# Mutations in a nanobody directed at the RQC P-site tRNA stabilizing factor

Target, the bacterial RQC P-site tRNA stabilizing factor: MRLDKFLQLTGLIKRRTLAKELCDAGRVKVNGKVAKPATEIRVGDLIEGEVGWERWEVRVLQIPKGSVPSNRRSEFVEVIRQERISLWEEI

Starting nanobody: QVQLQESGGGSVQAGGSLRLSCVASGSTSSILSMDWYRQAPGKQRELVAGIEVNGYTKYGDFVKGRFTISRDNAKNTVYLQMDSLKPEDTAVYYCAATLVGRGSKNSRYWGHGTQVTVSS

Backbone model:
Amino acid sequence: MRLDKFLQLTGLIKRRTLAKELCDAGRVKVNGKVAKPATEIRVGDLIEGEVGWERWEVRVLQIPKGSVPSNRRSEFVEVIRQERISLWEEI
Amino acid sequence: QVQLQESGGGSVQAGGSLRLSCVASGSTSSILSMDWYRQAPGKQRELVAGIEVNGYTKYGDFVKGRFTISRDNAKNTVYLQMDSLKPEDTAVYYCAATLVGRGSKNSRYWGHGTQVTVSS
Repeated sequence: MRLDKFLQLTGLIKRRTLAKELCDAGRVKVNGKVAKPATEIRVGDLIEGEVGWERWEVRVLQIPKGSVPSNRRSEFVEVIRQERISLWEEI
Repeated sequence: QVQLQESGGGSVQAGGSLRLSCVASGSTSSILSMDWYRQAPGKQRELVAGIEVNGYTKYGDFVKGRFTISRDNAKNTVYLQMDSLKPEDTAVYYCAATLVGRGSKNSRYWGHGTQVTVSS
């Protein structure tokens, strides 16, 4: 599954257009490397993102077939780290 | 590119309320945050409130719970509900949007501002 679609379906970045722009701006990494929107996501991948006032790191547990409700997100990603960033450290 | 249009300003007596609106148009899918700033004559522009794409909010210390920022994503609109207004809240209020920019830098866009005047 493409990274941009994975981010959208899991709700990590709810809008696919924003996910593409953030990838192109270098704000999303897969396994330590800045990733393209088309990067293929596999189970076990480590995804890091800086989105808005939030920085996170997740591990892929499974690939979704469609949109994931927020209360089921933990079935698809394991949150390794999540923190709020200040305006002084903003993206 | 986005355009921002503020509305809802005006004159009110101290203790009164106003609701400001800011409508965004253009490339709104790239918006990371929308904020309200204010500038009174002879003072520097200061943050009033902000709301970002994940729903986090931030307020200037002077707000002290009197103002509430909110967003309607379907209308690309942010609101500032201002209650318990004081004469020192008199200022031009500006809407600002932060969008994804090139590289690691974001782009910032400003509205034209709306006047709020609070009489004692």

The site included helical target residues E21 and L22, loop residues R27, W53 and L87, and strand residues V51, E54 and R84. In the starting binder, CDR1 reached E21 and W53, CDR2 covered W53 and the nearby strands, and CDR3 met E21, L22 and R27. Numbering is sequential along each chain.

All structures were computed, and every reported effect reflects a predicted interface rather than a measurement. Each trial mutated the best binder so far, called the baseline.

## Trial 1: S29E and N106T

S29E with N106T sent predicted affinity sharply down. Binder S29 had grazed target R15, T17 and L18, while binder N106 had hydrogen-bonded to target R27. The shorter threonine may have missed that bond, but the variant could not be placed reliably.

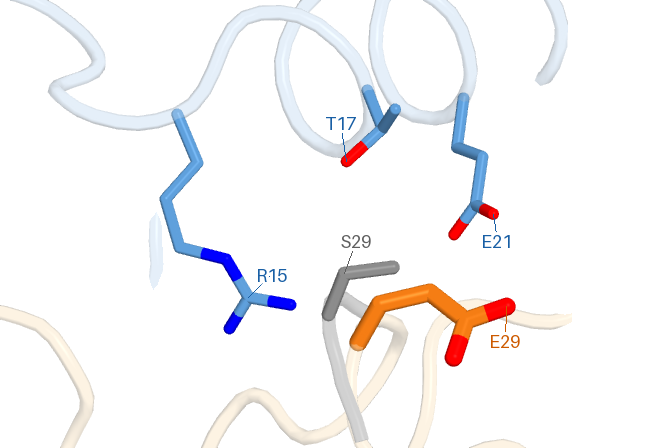
S29E near target R15, T17 and E21, with the old side chain gray, the new one orange and target residues blue. Throughout, dashed lines are the polar contacts of just the one model drawn; only those that persist from model to model count as bonds in the text.

## Trial 2: V53L, S104P and N106D

The predicted affinity conferred by V53L, S104P and N106D trailed the baseline's by a wide margin. Binder V53 had lightly touched target L18, V51 and G52, and both binder N106 and the S104 backbone had hydrogen-bonded to target R27. No dependable complex emerged to show which change mattered.

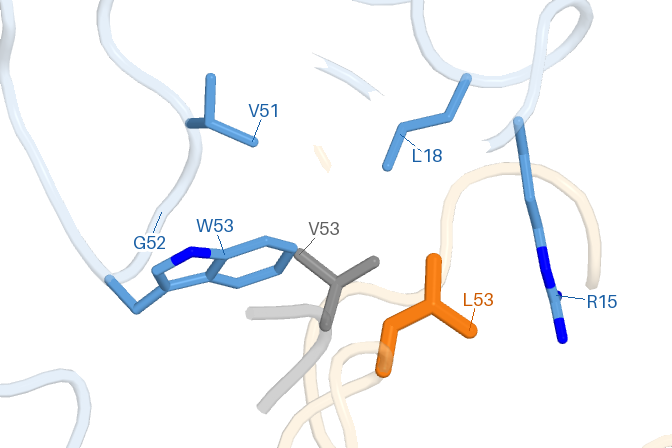
V53L near target L18, V51 and G52.

## Trial 3: G50F and Y56R

With G50F and Y56R in CDR2, the binder was predicted to underperform the baseline. Its F50 packed against target L87, but R56 gave up the tyrosine's contacts with target W53 and E54 and put a positive charge beside target R84. The binder shifted, losing hydrogen bonds from its E52, N54 and T57 despite new packing elsewhere. Charge repulsion may have contributed.

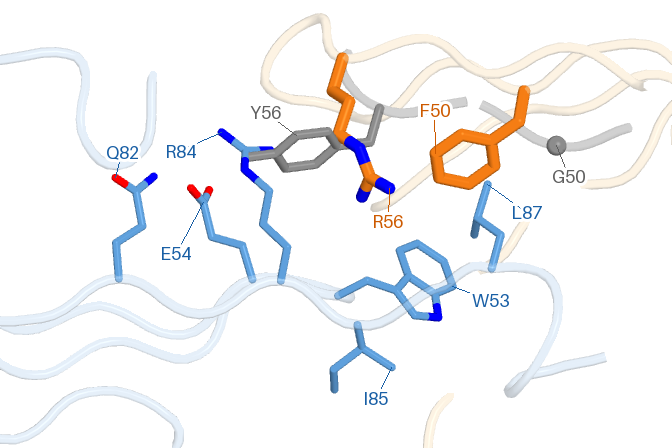
Y56R and G50F near target W53, E54, R84 and L87.

## Trial 4: S29F and V100E

For the S29F, V100E variant, computed binding strength shrank greatly. Binder V100 had rested against target E21 and L22, so glutamate there plausibly introduced an acid beside a like charge and a nonpolar side chain. The binding geometry was uncertain, as was the role of phenylalanine in CDR1.

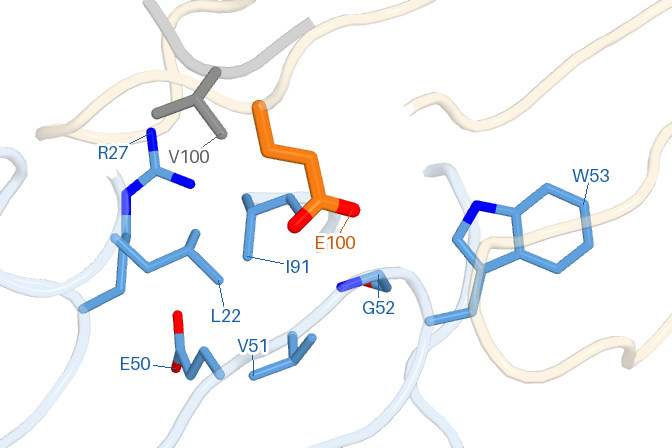
V100E overlaid on the baseline pose, near target L22, R27 and W53.

## Trial 5: S29I, Y56D and T57L

With S29I, Y56D and T57L, the binder ranked far below the baseline in predicted binding. No convincing pose was found. Aspartate removed a ring that had lain against target W53, E54 and R84, and might repel E54. Binder T57 had bonded to target R84 through its backbone, so leucine's effect was less clear.

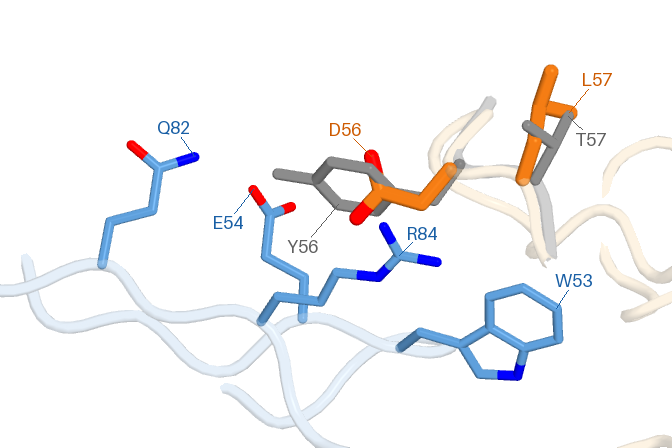
Y56D and T57L overlaid on the baseline pose, near target W53, E54 and R84.

## Trial 6: E52K and S104D

E52K with S104D brought modelled affinity steeply down. Binder E52 had packed against target W53 and hydrogen-bonded to its backbone. Lysine cannot replace a carboxylate as an acceptor, which may explain the loss, although S104D also added charge near target R27 and the new contacts were unresolved.

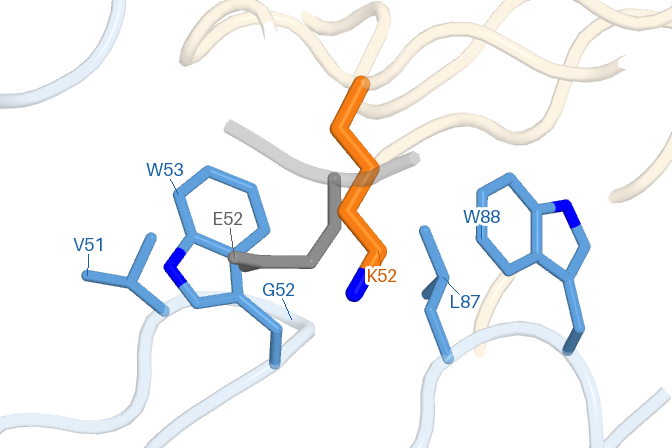
E52K near target V51, G52 and W53.

## Trial 7: L32V and G103Q

The affinity expected from L32V and G103Q fell far short of the baseline's. Binder L32 had only brushed target L18, L22, R27 and G52, and binder G103 had skimmed target A25 and R27. These faint contacts did not explain the result, and the variant had no trustworthy placement.

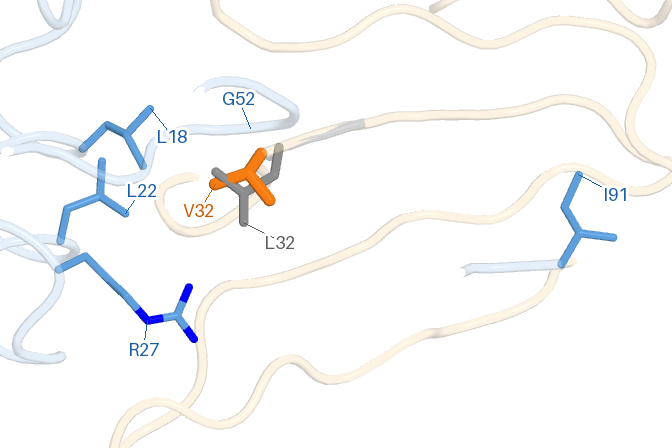
L32V near target L18, L22, R27 and G52.

## Trial 8: S29H and S30K

With S29H and S30K in CDR1, the binder was predicted to outbind the baseline. Its H29 packed against target T17 and E21, while K30 replaced the serine's hydrogen bond to E21 with packing. The larger side chains probably covered this helix better, with lysine also complementing the glutamate's charge. Both mutations were carried forward.

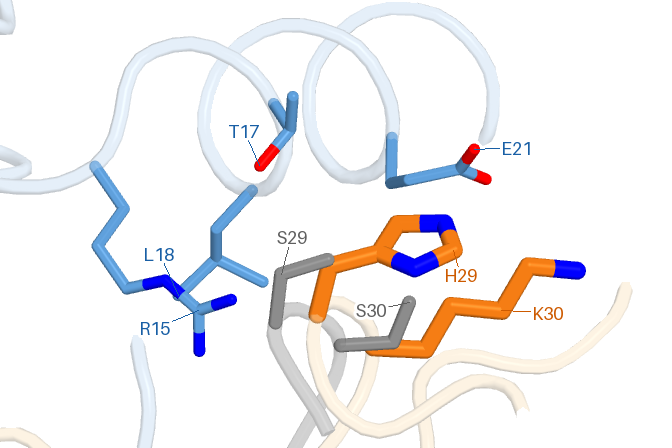
S29H and S30K near target R15, T17, L18 and E21.

## Trial 9: S104P and S107R

For the S104P, S107R variant, predicted binding weakened greatly. Binder P104 made a backbone hydrogen bond to target R27, and position 107 still had no stable partner. The pose moved, however, costing binder S33 its packing against target W53 and binder E52 and N54 their bonds to the target backbone. An altered CDR3 may thus have displaced the other loops.

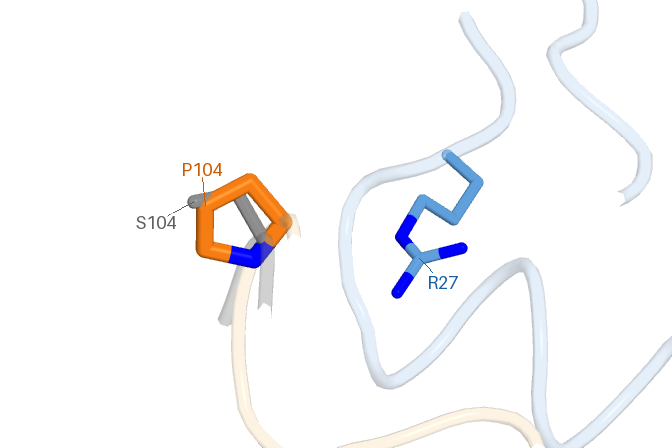
S104P near target R27.

## Trial 10: H29S and N106D

With H29S and N106D, the binder ranked below the baseline in computed affinity. Its D106 formed a salt bridge with target R27, but S29 only grazed the helix that histidine had covered. Backbone bonds from binder T57 and K105 also disappeared. The new charge pair apparently did not offset these losses.

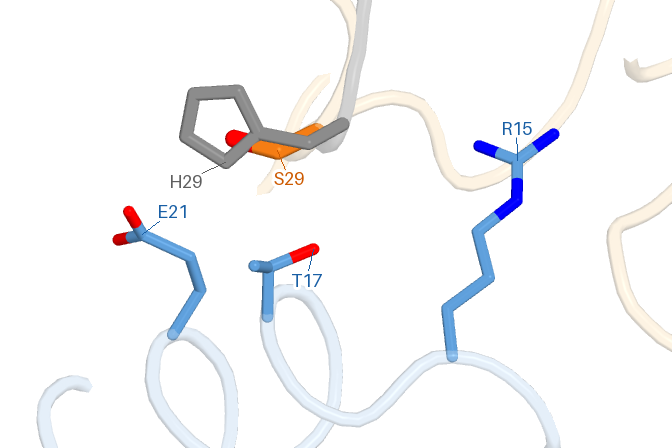
H29S near target R15, T17 and E21.

## Trial 11: T28D and K58V

T28D with K58V drove predicted affinity far down. Binder T28 had bonded through its backbone to target R15, and binder K58 had lain against target W53 and W88. Valine may have been too short to cover those rings, though no reliable pose was available to check.

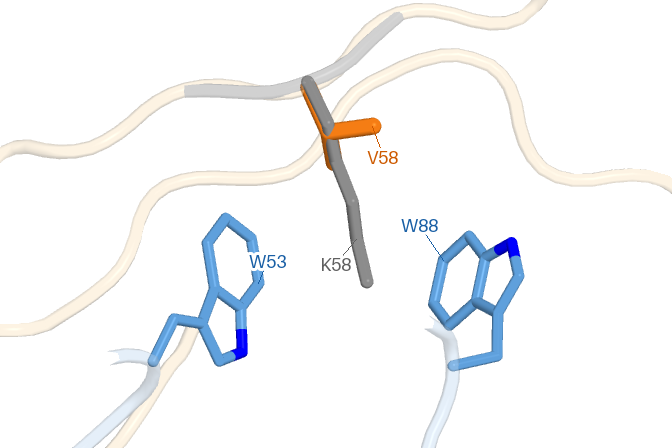
K58V overlaid on the baseline pose, near target W53 and W88.

## Trial 12: K30V and N106Y

The modelled affinity conferred by K30V and N106Y lagged far behind the baseline's. The binder lost a long, positive side chain beside target E21, and a bulky ring replaced the amide bonded to target R27. Either could have been responsible, and the variant's contacts remained uncertain.

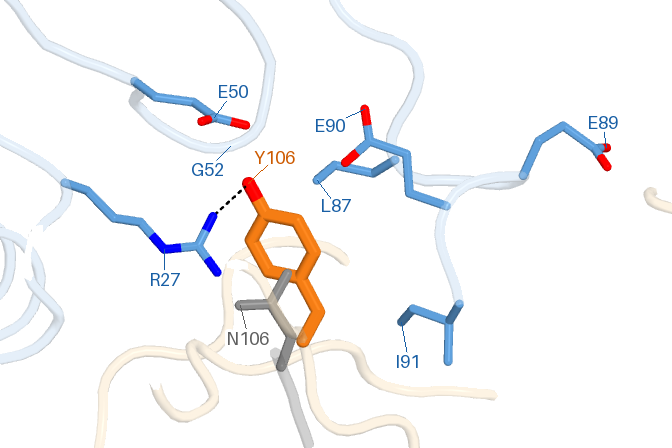
N106Y near target R27, L87 and E89.

## Trial 13: E52D, Y56F and S107E

With E52D, Y56F and S107E in place, the binder was predicted to outbind the baseline by a large margin. Its shorter D52 kept both contacts with target W53. Binder F56 still packed against target W53, E54 and R84 but lacked the hydrogen bond to E54, and binder E107 made no lasting contact. The contacts therefore left the gain unexplained. All three mutations entered the baseline.

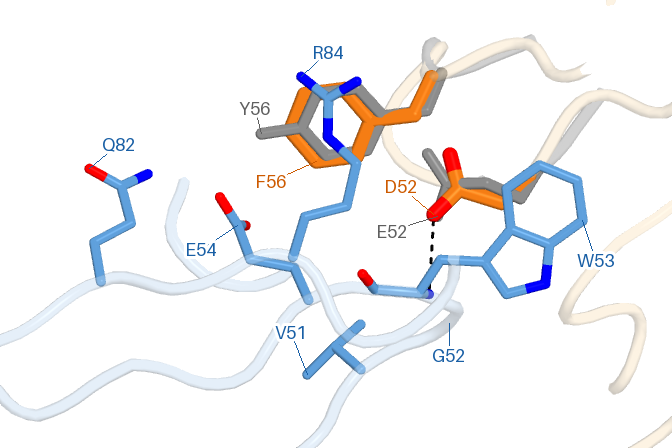
Y56F and E52D near target W53, E54 and R84.

## Trial 14: D35N and F56W

For the D35N, F56W variant, computed binding strength grew. Binder W56 retained the aromatic packing and added a hydrogen bond to target E54. Binder D35 had scarcely reached target W53, whereas N35 hydrogen-bonded to target E90, as did binder S33 and, to the E90 backbone, framework Y37. Removing a negative charge plausibly let that glutamate approach. Both mutations were kept.

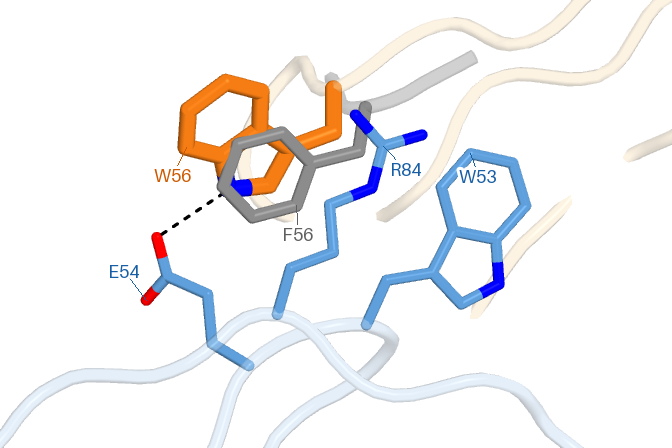
F56W near target W53, E54 and R84.

## Trial 15: K58I and T98M

With K58I and T98M, the binder ranked below the baseline in expected affinity. Its I58 still touched target W53 but lost the salt bridge to target E90, and its M98 packed against E90 where threonine had hydrogen-bonded. Binder S33, N35 and Y37 also lost their E90 bonds, although binder R108 gained bonds to the target backbone. Nonpolar side chains seemed to suit this acid poorly.

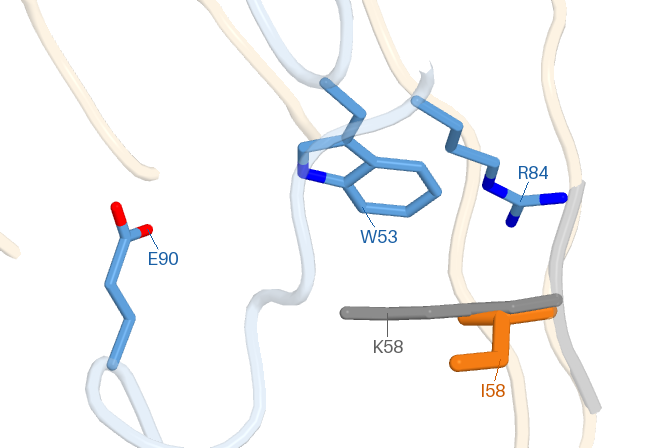
K58I near target W53, R84 and E90.

## Trial 16: H29S, K30S and W56Y

H29S, K30S and W56Y, all returns to starting residues, took predicted affinity sharply down. Neither serine packed against target E21, although S30 hydrogen-bonded to it. Binder Y56 kept a bond to target E54 but no longer covered target W53, and binder S33 and N35 lost their bonds to target E90. Together, the larger residues may have held the wider interface in position.

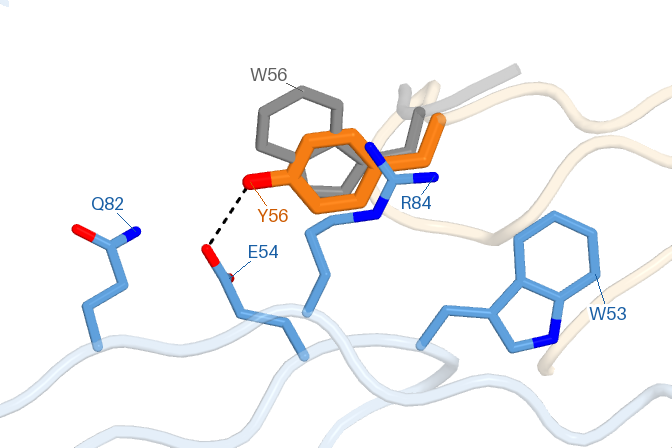
W56Y near target W53, E54 and R84.

## Trial 17: N54Y and N106Y

The computed affinity conferred by N54Y and N106Y was far below the baseline's. Binder Y54 reached target L12 and target W56 but gave up the bond to the target V51 backbone. Binder Y106 kept a bond to target R27 while losing the asparagine's contacts with target E89. Added aromatic packing apparently could not replace these compact polar interactions.

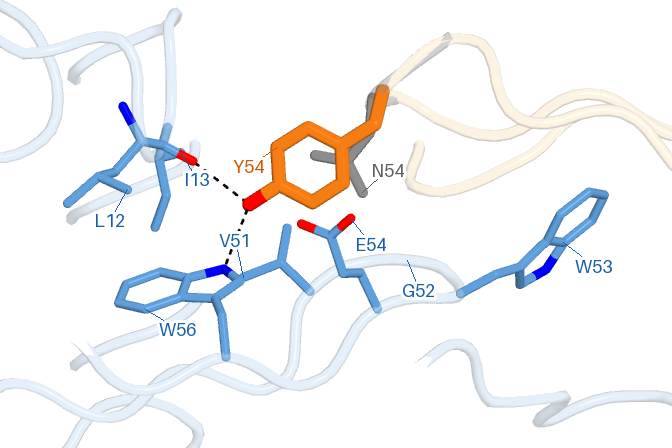
N54Y near target L12, V51, E54 and W56.

## The final design

The best design came from trial 14 and carried S29H, S30K, D35N, E52D, Y56W and S107E relative to the start. Its predicted binding was far better than the starting nanobody's, and its interface was modelled with confidence.

Final sequence: QVQLQESGGGSVQAGGSLRLSCVASGSTHKILSMNWYRQAPGKQRELVAGIDVNGWTKYGDFVKGRFTISRDNAKNTVYLQMDSLKPEDTAVYYCAATLVGRGSKNERYWGHGTQVTVSS

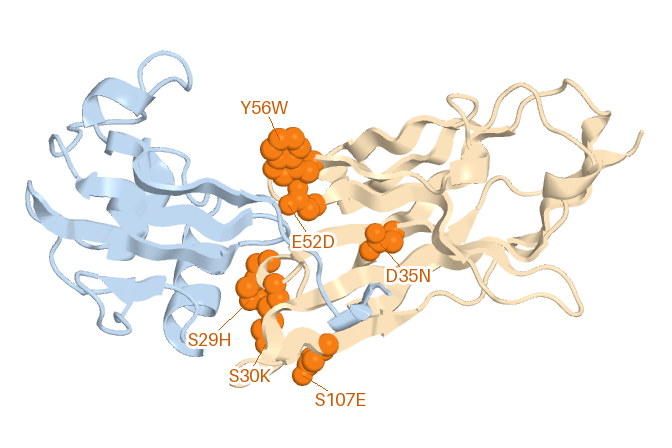
The final complex, with the target pale blue, the binder pale orange and side chains that differ from the start as orange spheres.

## What this target wants from a binder

The predictions favored enclosing target W53 with binder S33, a short acid at 52, an aromatic ring at 56 and lysine at 58. Along the target helix, they favored binder H29 and K30 against E21, and nonpolar V100 beside L22. Target E90 was best matched by hydrogen-bond donors at binder 33, 35, 37 and 98, plus the charge of K58. Compact asparagines at binder 54 and 106 suited the target V51 backbone and the target R27–E89 pair, respectively.

The predictions disfavored binders with a charge at 56, lysine at 52, glutamate at 100, proline at 104, tyrosine at 54 or 106, or nonpolar replacements at 58 and 98. Because every trial combined mutations, these preferences for individual positions remain inferences.